The target is the PrcB C-terminal domain-containing protein from Dethiobacter alkaliphilus.

Target sequence: MDWAESTKYQSGVFATTHAGQNVYLLAAGPCPSGGYRVTAKPAPQLPDTVEYKIEGPKTDEMVIQILTYPYELVLSTKPLQFVRLENNKRQAVEPQQKPPLPSR

Starting binder sequence: MRRRRLLRVRVEDENGNVRVAIIAAYDDGRDIRVEIYSSSARLTPEEEEAIREALRIARDVGAELDEENSIYVFLPGENITITIYPYEN

Co-folded model of the target and the binder:
């Protein structure tokens, strides 16, 4: 079962556990071309918090013109909180628990 | 028989110091092994193990490293972050 592949199509933060770790997918959702990416860093002055942003291609960057679904896989042994940086403003994003589909 | 992938690794410590490495990851279907090809500084054994574990978890959850995706490992006890992403050349 490909948890990341089935999860990347919606924008948001999605959470599961695996091998004793918290596993988060920071998904951009659909983007109109290549060249988009999700990047993450520790949120300044906030404990156990990840700040992430979604950035498009740079001006004049040559990119493939197909839909893409960029994400960042985030792993931690401790539960994390997330804020999205957009126009220099932090917006809290609650992780949505999305376990892998059961084997049926 | 071995499948080898070159990856870039960026490690940022609690003081904002950044170390970078190029690694080779070998996946034989059972184990993932990591070999350091170059680095601006040596990685610790703990950092190397975290990288191996992250690659195993990524494989297990179907997260393919490519132009659109990367792995971020947060080590909260030490406030160290590791980013793993593809090496394109």
């Amino acid at each position: 079962m490909d948890w990341a592949e089935s999860t990347k199509y919606q924008s948001g933060v999605f959470a599961t556990t695996h091998a004793g770790q918290n596993v988060y997918l920071l998904a951009a959702g659909p983007c109109p071309s290549g060249g988009y990416r999700v990047t993450a860093k520790p949120a300044p002055q906030l404990p156990d918090t990840v700040e992430y942003k979604i950035e498009g291609p740079k001006t004049d960057e040559m990119v493939i013109q197909i839909l893409t679904y960029p994400y960042e896989l985030v792993l931690s042994t401790k539960p994390l909180q997330f804020v999205r940086l957009e126009n220099n403003k932090r917006q809290a994003v609650e992780p949505q628990q999305k376990p892998p589909l059961p084997s049926r | 028989m071995r499948r080898r992938r070159l990856l870039r690794v960026r490690v940022e410590d609690e003081n904002g110091n950044v170390r970078v490495a190029i690694i080779a990851a070998y996946d034989d279907g059972r184990d993932i092994r990591v070999e350091i090809y170059s680095s601006s500084a040596r990685l610790t054994p703990e950092e190397e193990e975290a990288i191996r574990e992250a690659l195993r978890i990524a494989r297990d959850v179907g997260a393919e490293l490519d132009e659109e995706n990367s792995i971020y490992v947060f080590l909260p006890g030490e406030n160290i972050t590791i980013t793993i992403y593809p090496y394109e050349n």

All structures and binding effects described here were computed, and only experiments could confirm them.

## Step 1: V61D, E64R, Y72W

The replacements V61D, E64R and Y72W came out behind the starting design in the prediction. In the binder's first helix, D61 hydrogen-bonded to target H18 but gave up valine's hydrophobic contact with L73. Loop residue R64 formed a salt bridge with target E5, and W72, on the binder strand that paired with the target, reached target P42 and V50. These additions may not have repaid the cost of putting a charge in a partly nonpolar site.

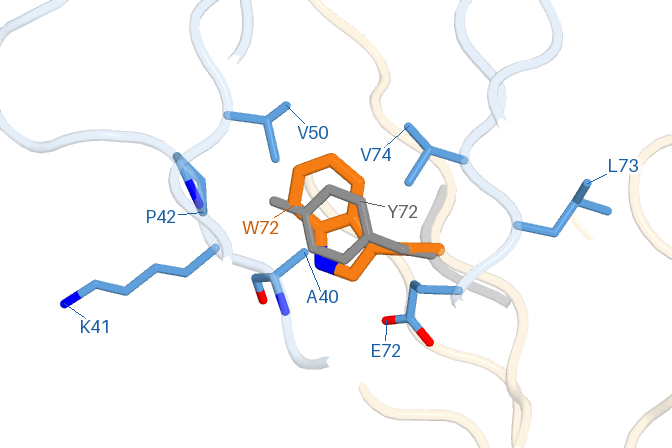
Y72W, with the old side chain gray, the new one orange, and target residues including A40, P42 and V50 blue. Here and below, any dashes link polar atoms that lie close in one sampled model; only those that persist from model to model count as bonds in the text.

## Step 2: V61N, G62Q, E68Y

With V61N, G62Q and E68Y, the predicted loss was large. N61 kept its backbone bond to target A4 but lost W3, H18 and L73. In the following loop, Q62 lay against target M1 and D2, while Y68 preserved the glutamate's contacts. Losing valine's nonpolar surface was a plausible cause, though it was not tested alone.

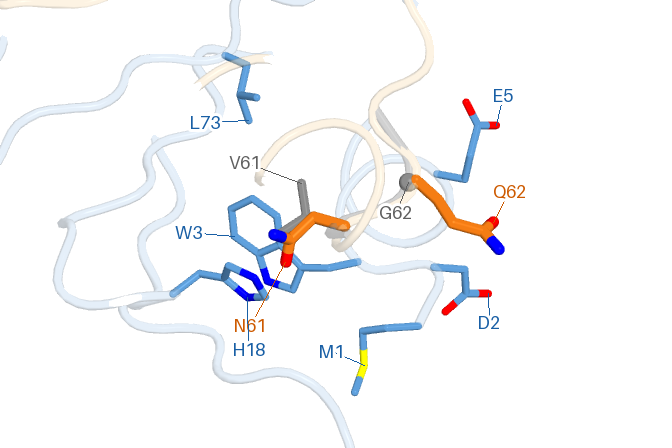
V61N and G62Q near target M1, D2, W3, H18 and L73.

## Step 3: N69F, I71F, N79M

The design carrying N69F, I71F and N79M was predicted to bind worse. On the pairing strand, F69 still touched target Y71 but could not make asparagine's hydrogen bond to its backbone. F71 kept target L73 and lost L75, and loop position 79 stayed off the interface. The rings perhaps fitted poorly along this strand.

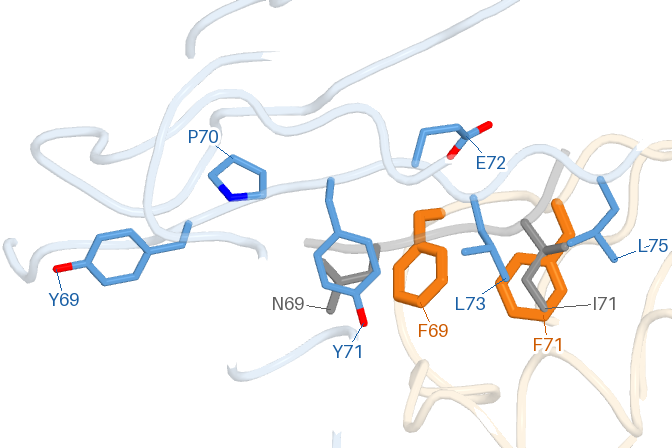
I71F and N69F beside target Y71, L73 and L75.

## Step 4: N69S

N69S alone left the prediction about level, so the starting design remained the running best. Serine rested against target Y71 without the hydrogen bond to its backbone, suggesting that this bond was dispensable.

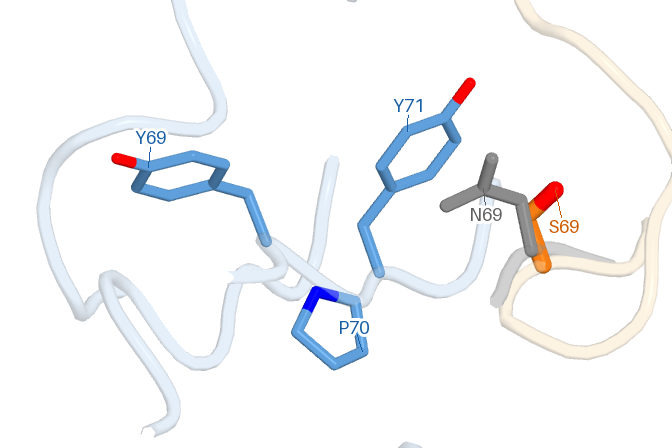
N69S beside target Y69, P70 and Y71.

## Step 5: I57N, E68R, Y72H

Together, I57N, E68R and Y72H scored below the running best. In the helix, N57 gained a hydrogen bond to target Q21 but left A19. R68 lost the backbone pairing with target Y71, and H72 hydrogen-bonded to target E72 while losing K41. The new polar bonds apparently did not make up for the lost packing and pairing.

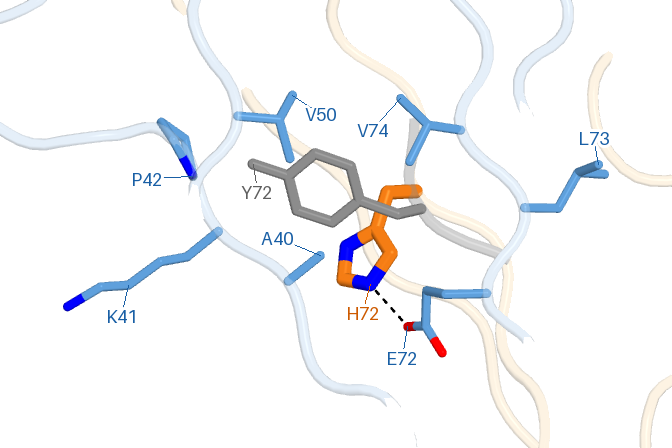
Y72H among target A40, K41, E72 and V74.

## Step 6: E68Y, Y72F

E68Y with Y72F brought a predicted gain and became the running best. Y68 kept target T68 and the backbone bond to Y71, though it lost P70. F72 retained tyrosine's contacts with target A40, K41, E72 and V74, so the hydroxyl seemed unnecessary against these largely nonpolar surfaces. Binder N69 also shifted its hydrogen bond from the backbone of target Y71 to its side chain. Neither replacement could be credited separately.

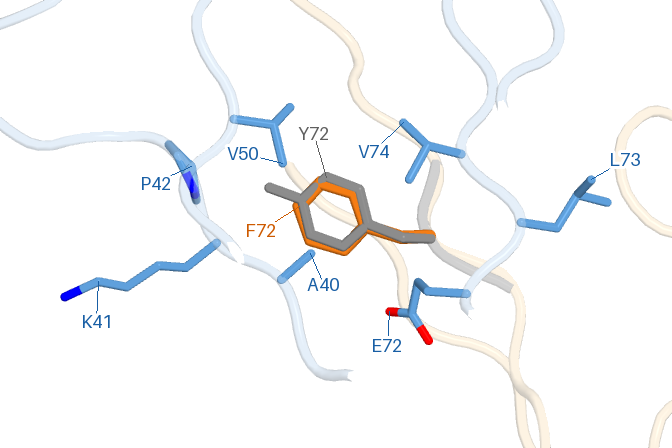
Y72F against target A40, K41, E72 and V74.

## Step 7: A58Y, I71W

A58Y and I71W came out far behind in the prediction. Y58 reached from the helix to target L73, which alanine had only grazed, but W71 lost isoleucine's close fit with L73 and L75. Binder A63 also left L73, and Y68 lost its backbone pairing. Two large rings probably crowded the same patch.

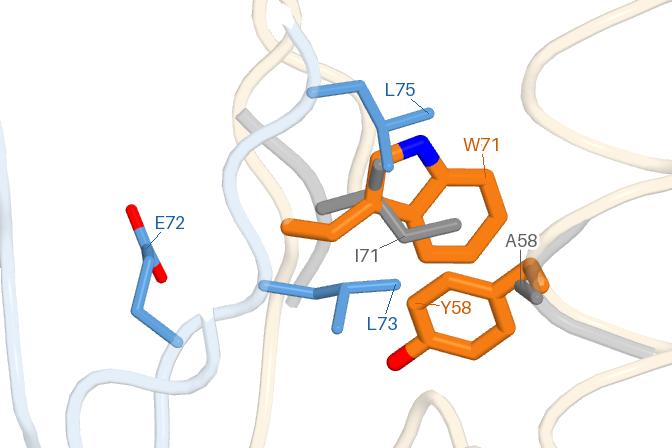
I71W and A58Y near target E72, L73 and L75.

## Step 8: F74V

F74V was predicted to bind better and joined the running best. Near the end of the pairing strand, valine kept the backbone bond to target L75 and the contact with L80, but gave up P42, V50 and a hydrogen bond to S76. Those losses did not explain the gain. Valine's branched side chain favors strands, which may have helped.

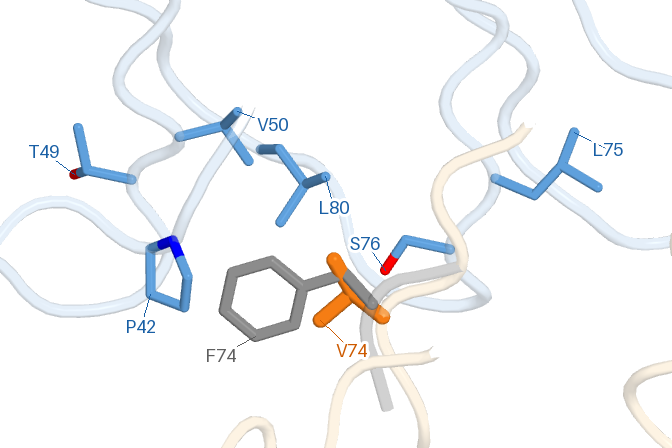
F74V near target P42, V50, L75, S76 and L80.

## Step 9: A54E, Y68Q

A large predicted loss followed A54E and Y68Q. In the helix, E54 hydrogen-bonded to target Q21 and pressed against L75. Q68 bonded to target T68 and the backbone of Y36, but no longer paired with Y71. The broken pairing, or a charge beside leucine, may have outweighed the new bonds.

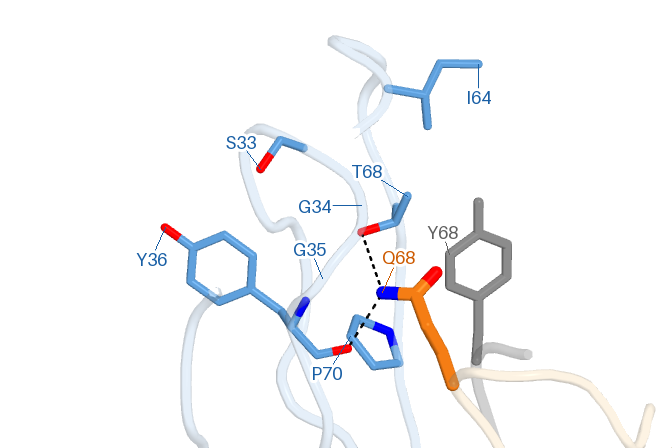
Y68Q near target Y36, T68 and P70.

## Step 10: G62N, E78D

G62N and E78D made little predicted difference and were not kept. Where glycine had hardly touched the target, N62 hydrogen-bonded to D2 and met E5, while binder V61 lost target H18. These changes may have offset each other. Loop position 78 made no lasting contact with either side chain.

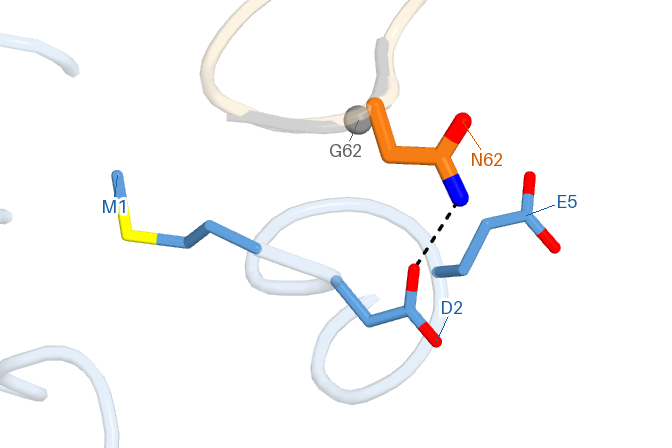
G62N near target M1, D2 and E5.

## Step 11: E48I, V73I, P86A

E48I, V73I and P86A came out ahead in the prediction, and all were carried forward. Position 48 in the helix and position 86 in the last strand stayed clear of the target. On the pairing strand, I73 only brushed target L75, as valine had, and binder I71 lost its contact with L75. The contacts offered no explanation, although an effect on the binder's own fold was possible.

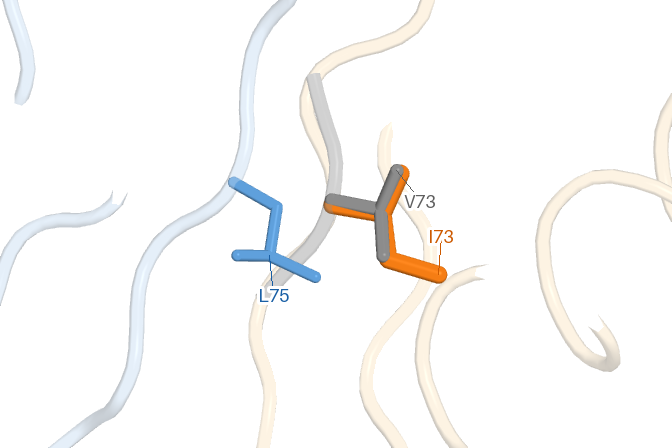
V73I beside target L75.

## Step 12: I57A, N69L

The pair I57A and N69L scored below the running best. The short A57 kept target H18 but lost A19, Q21 and L75. L69 lay against target Y71 and E72 without asparagine's hydrogen bond, and binder Y68 lost both target T68 and its backbone pairing. Either replacement might have been responsible.

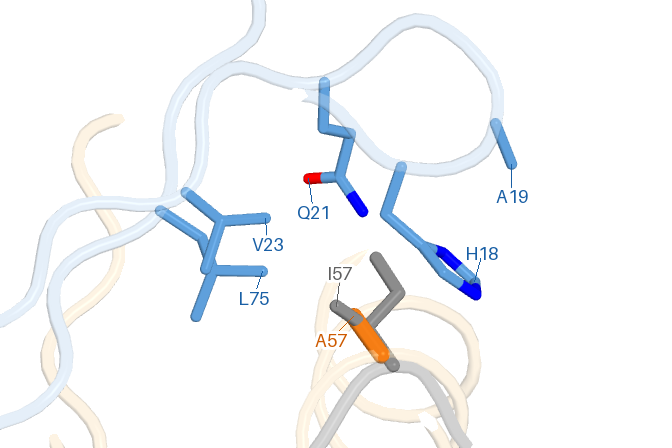
I57A facing target H18, A19, Q21 and L75.

## Step 13: N69L

On its own, N69L was predicted to bind far worse. Leucine touched target Y71 without hydrogen-bonding, and binder Y68 again lost its hold. Since serine had been tolerated without a hydrogen bond, the likelier problem was a bulkier, nonpolar group disturbing the start of the strand. The previous step's loss therefore could not be assigned to I57A.

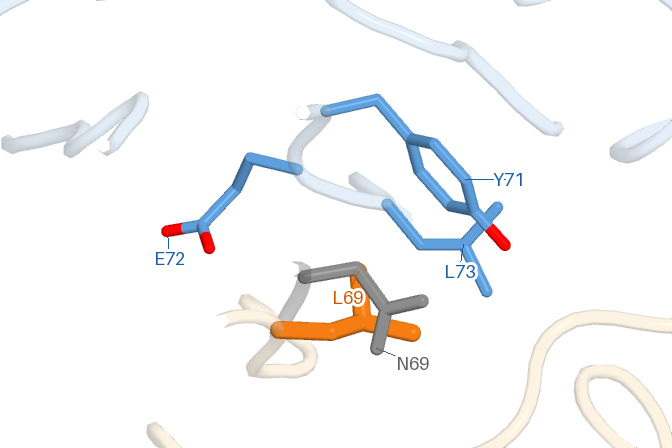
N69L beside target Y71, E72 and L73.

## Step 14: E88Q

E88Q scored about level with the running best and was dropped. Neither side chain at this position in the binder's tail held any target residue, so removing the charge presumably mattered little.

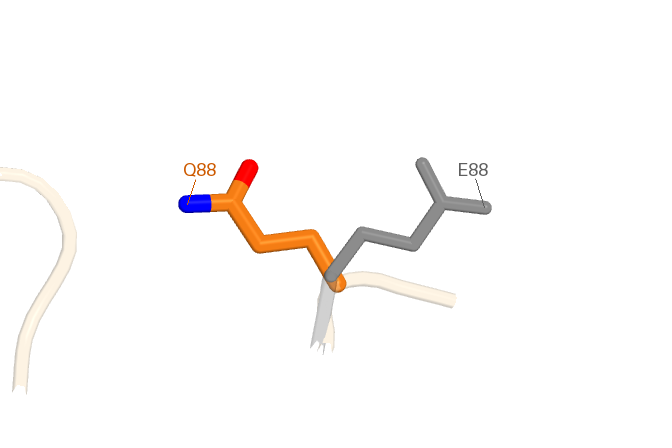
E88Q, with no target residue close enough to be drawn.

## Step 15: S39A, E64P, N69S

S39A, E64P and N69S left predicted binding essentially unchanged, and the running best stood. Position 39, in the binder's third strand, stayed off the interface. P64 met target E5 and made a backbone hydrogen bond to Y71, which glutamate had only skimmed. S69 kept touching target Y71 without asparagine's hydrogen bond, again suggesting that a small polar residue sufficed.

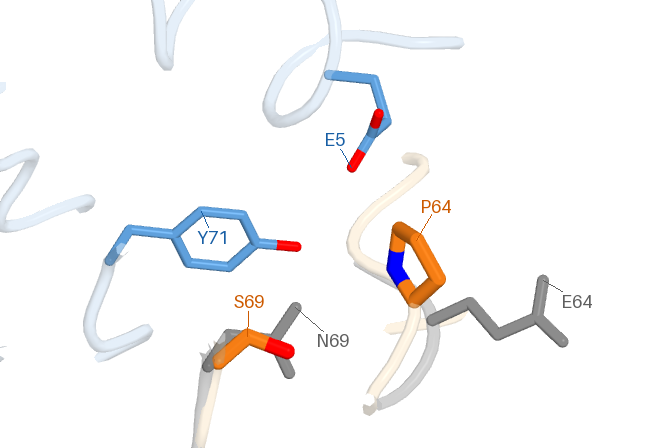
E64P and N69S near target E5 and Y71.

## Step 16: N69Q

N69Q produced a predicted loss. The longer amide still touched target Y71 but hydrogen-bonded to the backbone of target Y69 instead, and binder A63 lost target L73. Polarity alone seemed insufficient here, and the side chain probably also had to be short.

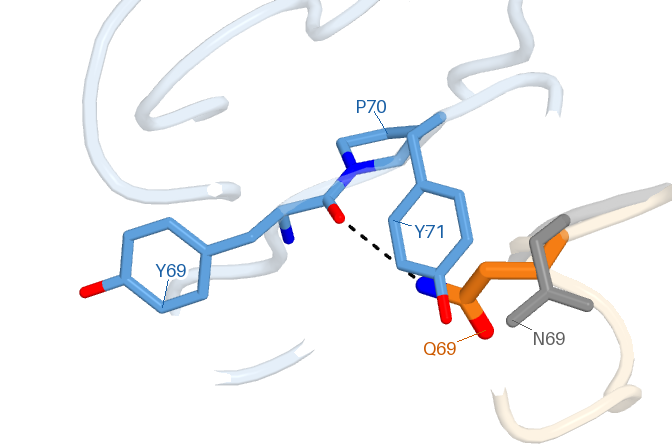
N69Q beside target Y69, P70 and Y71.

## What the predictions favored

The best design overall came from step 11 and carried E48I, E68Y, Y72F, V73I, F74V and P86A. It was predicted to bind far better than the starting design, with a confidently modelled interface.

Final binder sequence: MRRRRLLRVRVEDENGNVRVAIIAAYDDGRDIRVEIYSSSARLTPEEIEAIREALRIARDVGAELDEYNSIFIVLPGENITITIYAYEN

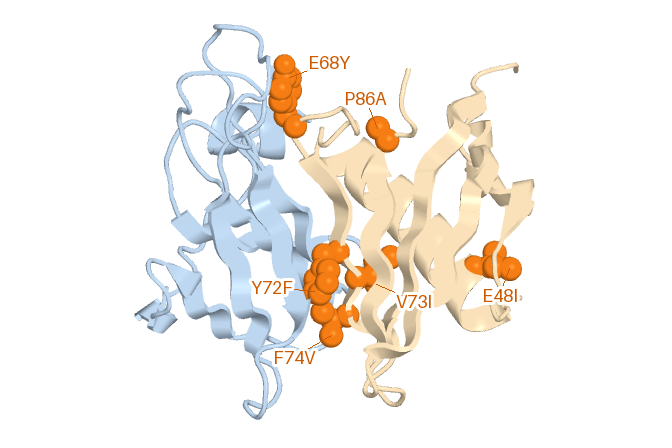
The final complex, with the target pale blue, the binder pale orange, and side chains that differ from the start as orange spheres.

The predictions favored backbone pairing of binder positions 68, 70, 72 and 74 with target Y71, L73 and L75. Along this stretch, the best design had tyrosine at 68, a short polar residue at 69, serine at 70 bonding to target E72, and isoleucine at 71 against L73. Phenylalanine at 72 covered target A40, V50 and V74, and valine was preferred to phenylalanine at 74. The helix and following loop supplied nonpolar I57, V61 and A63 against the target surface around W3, H18, L73 and L75, with D60 hydrogen-bonded to H18.

The clearest thing to avoid was a side chain at 69 longer or more hydrophobic than asparagine. Polar residues at 57 or 61, rings at 71, and tryptophan or histidine at 72 also accompanied predicted losses, though always alongside other replacements. Added hydrogen bonds and salt bridges did not rescue designs that gave up nonpolar packing or backbone pairing.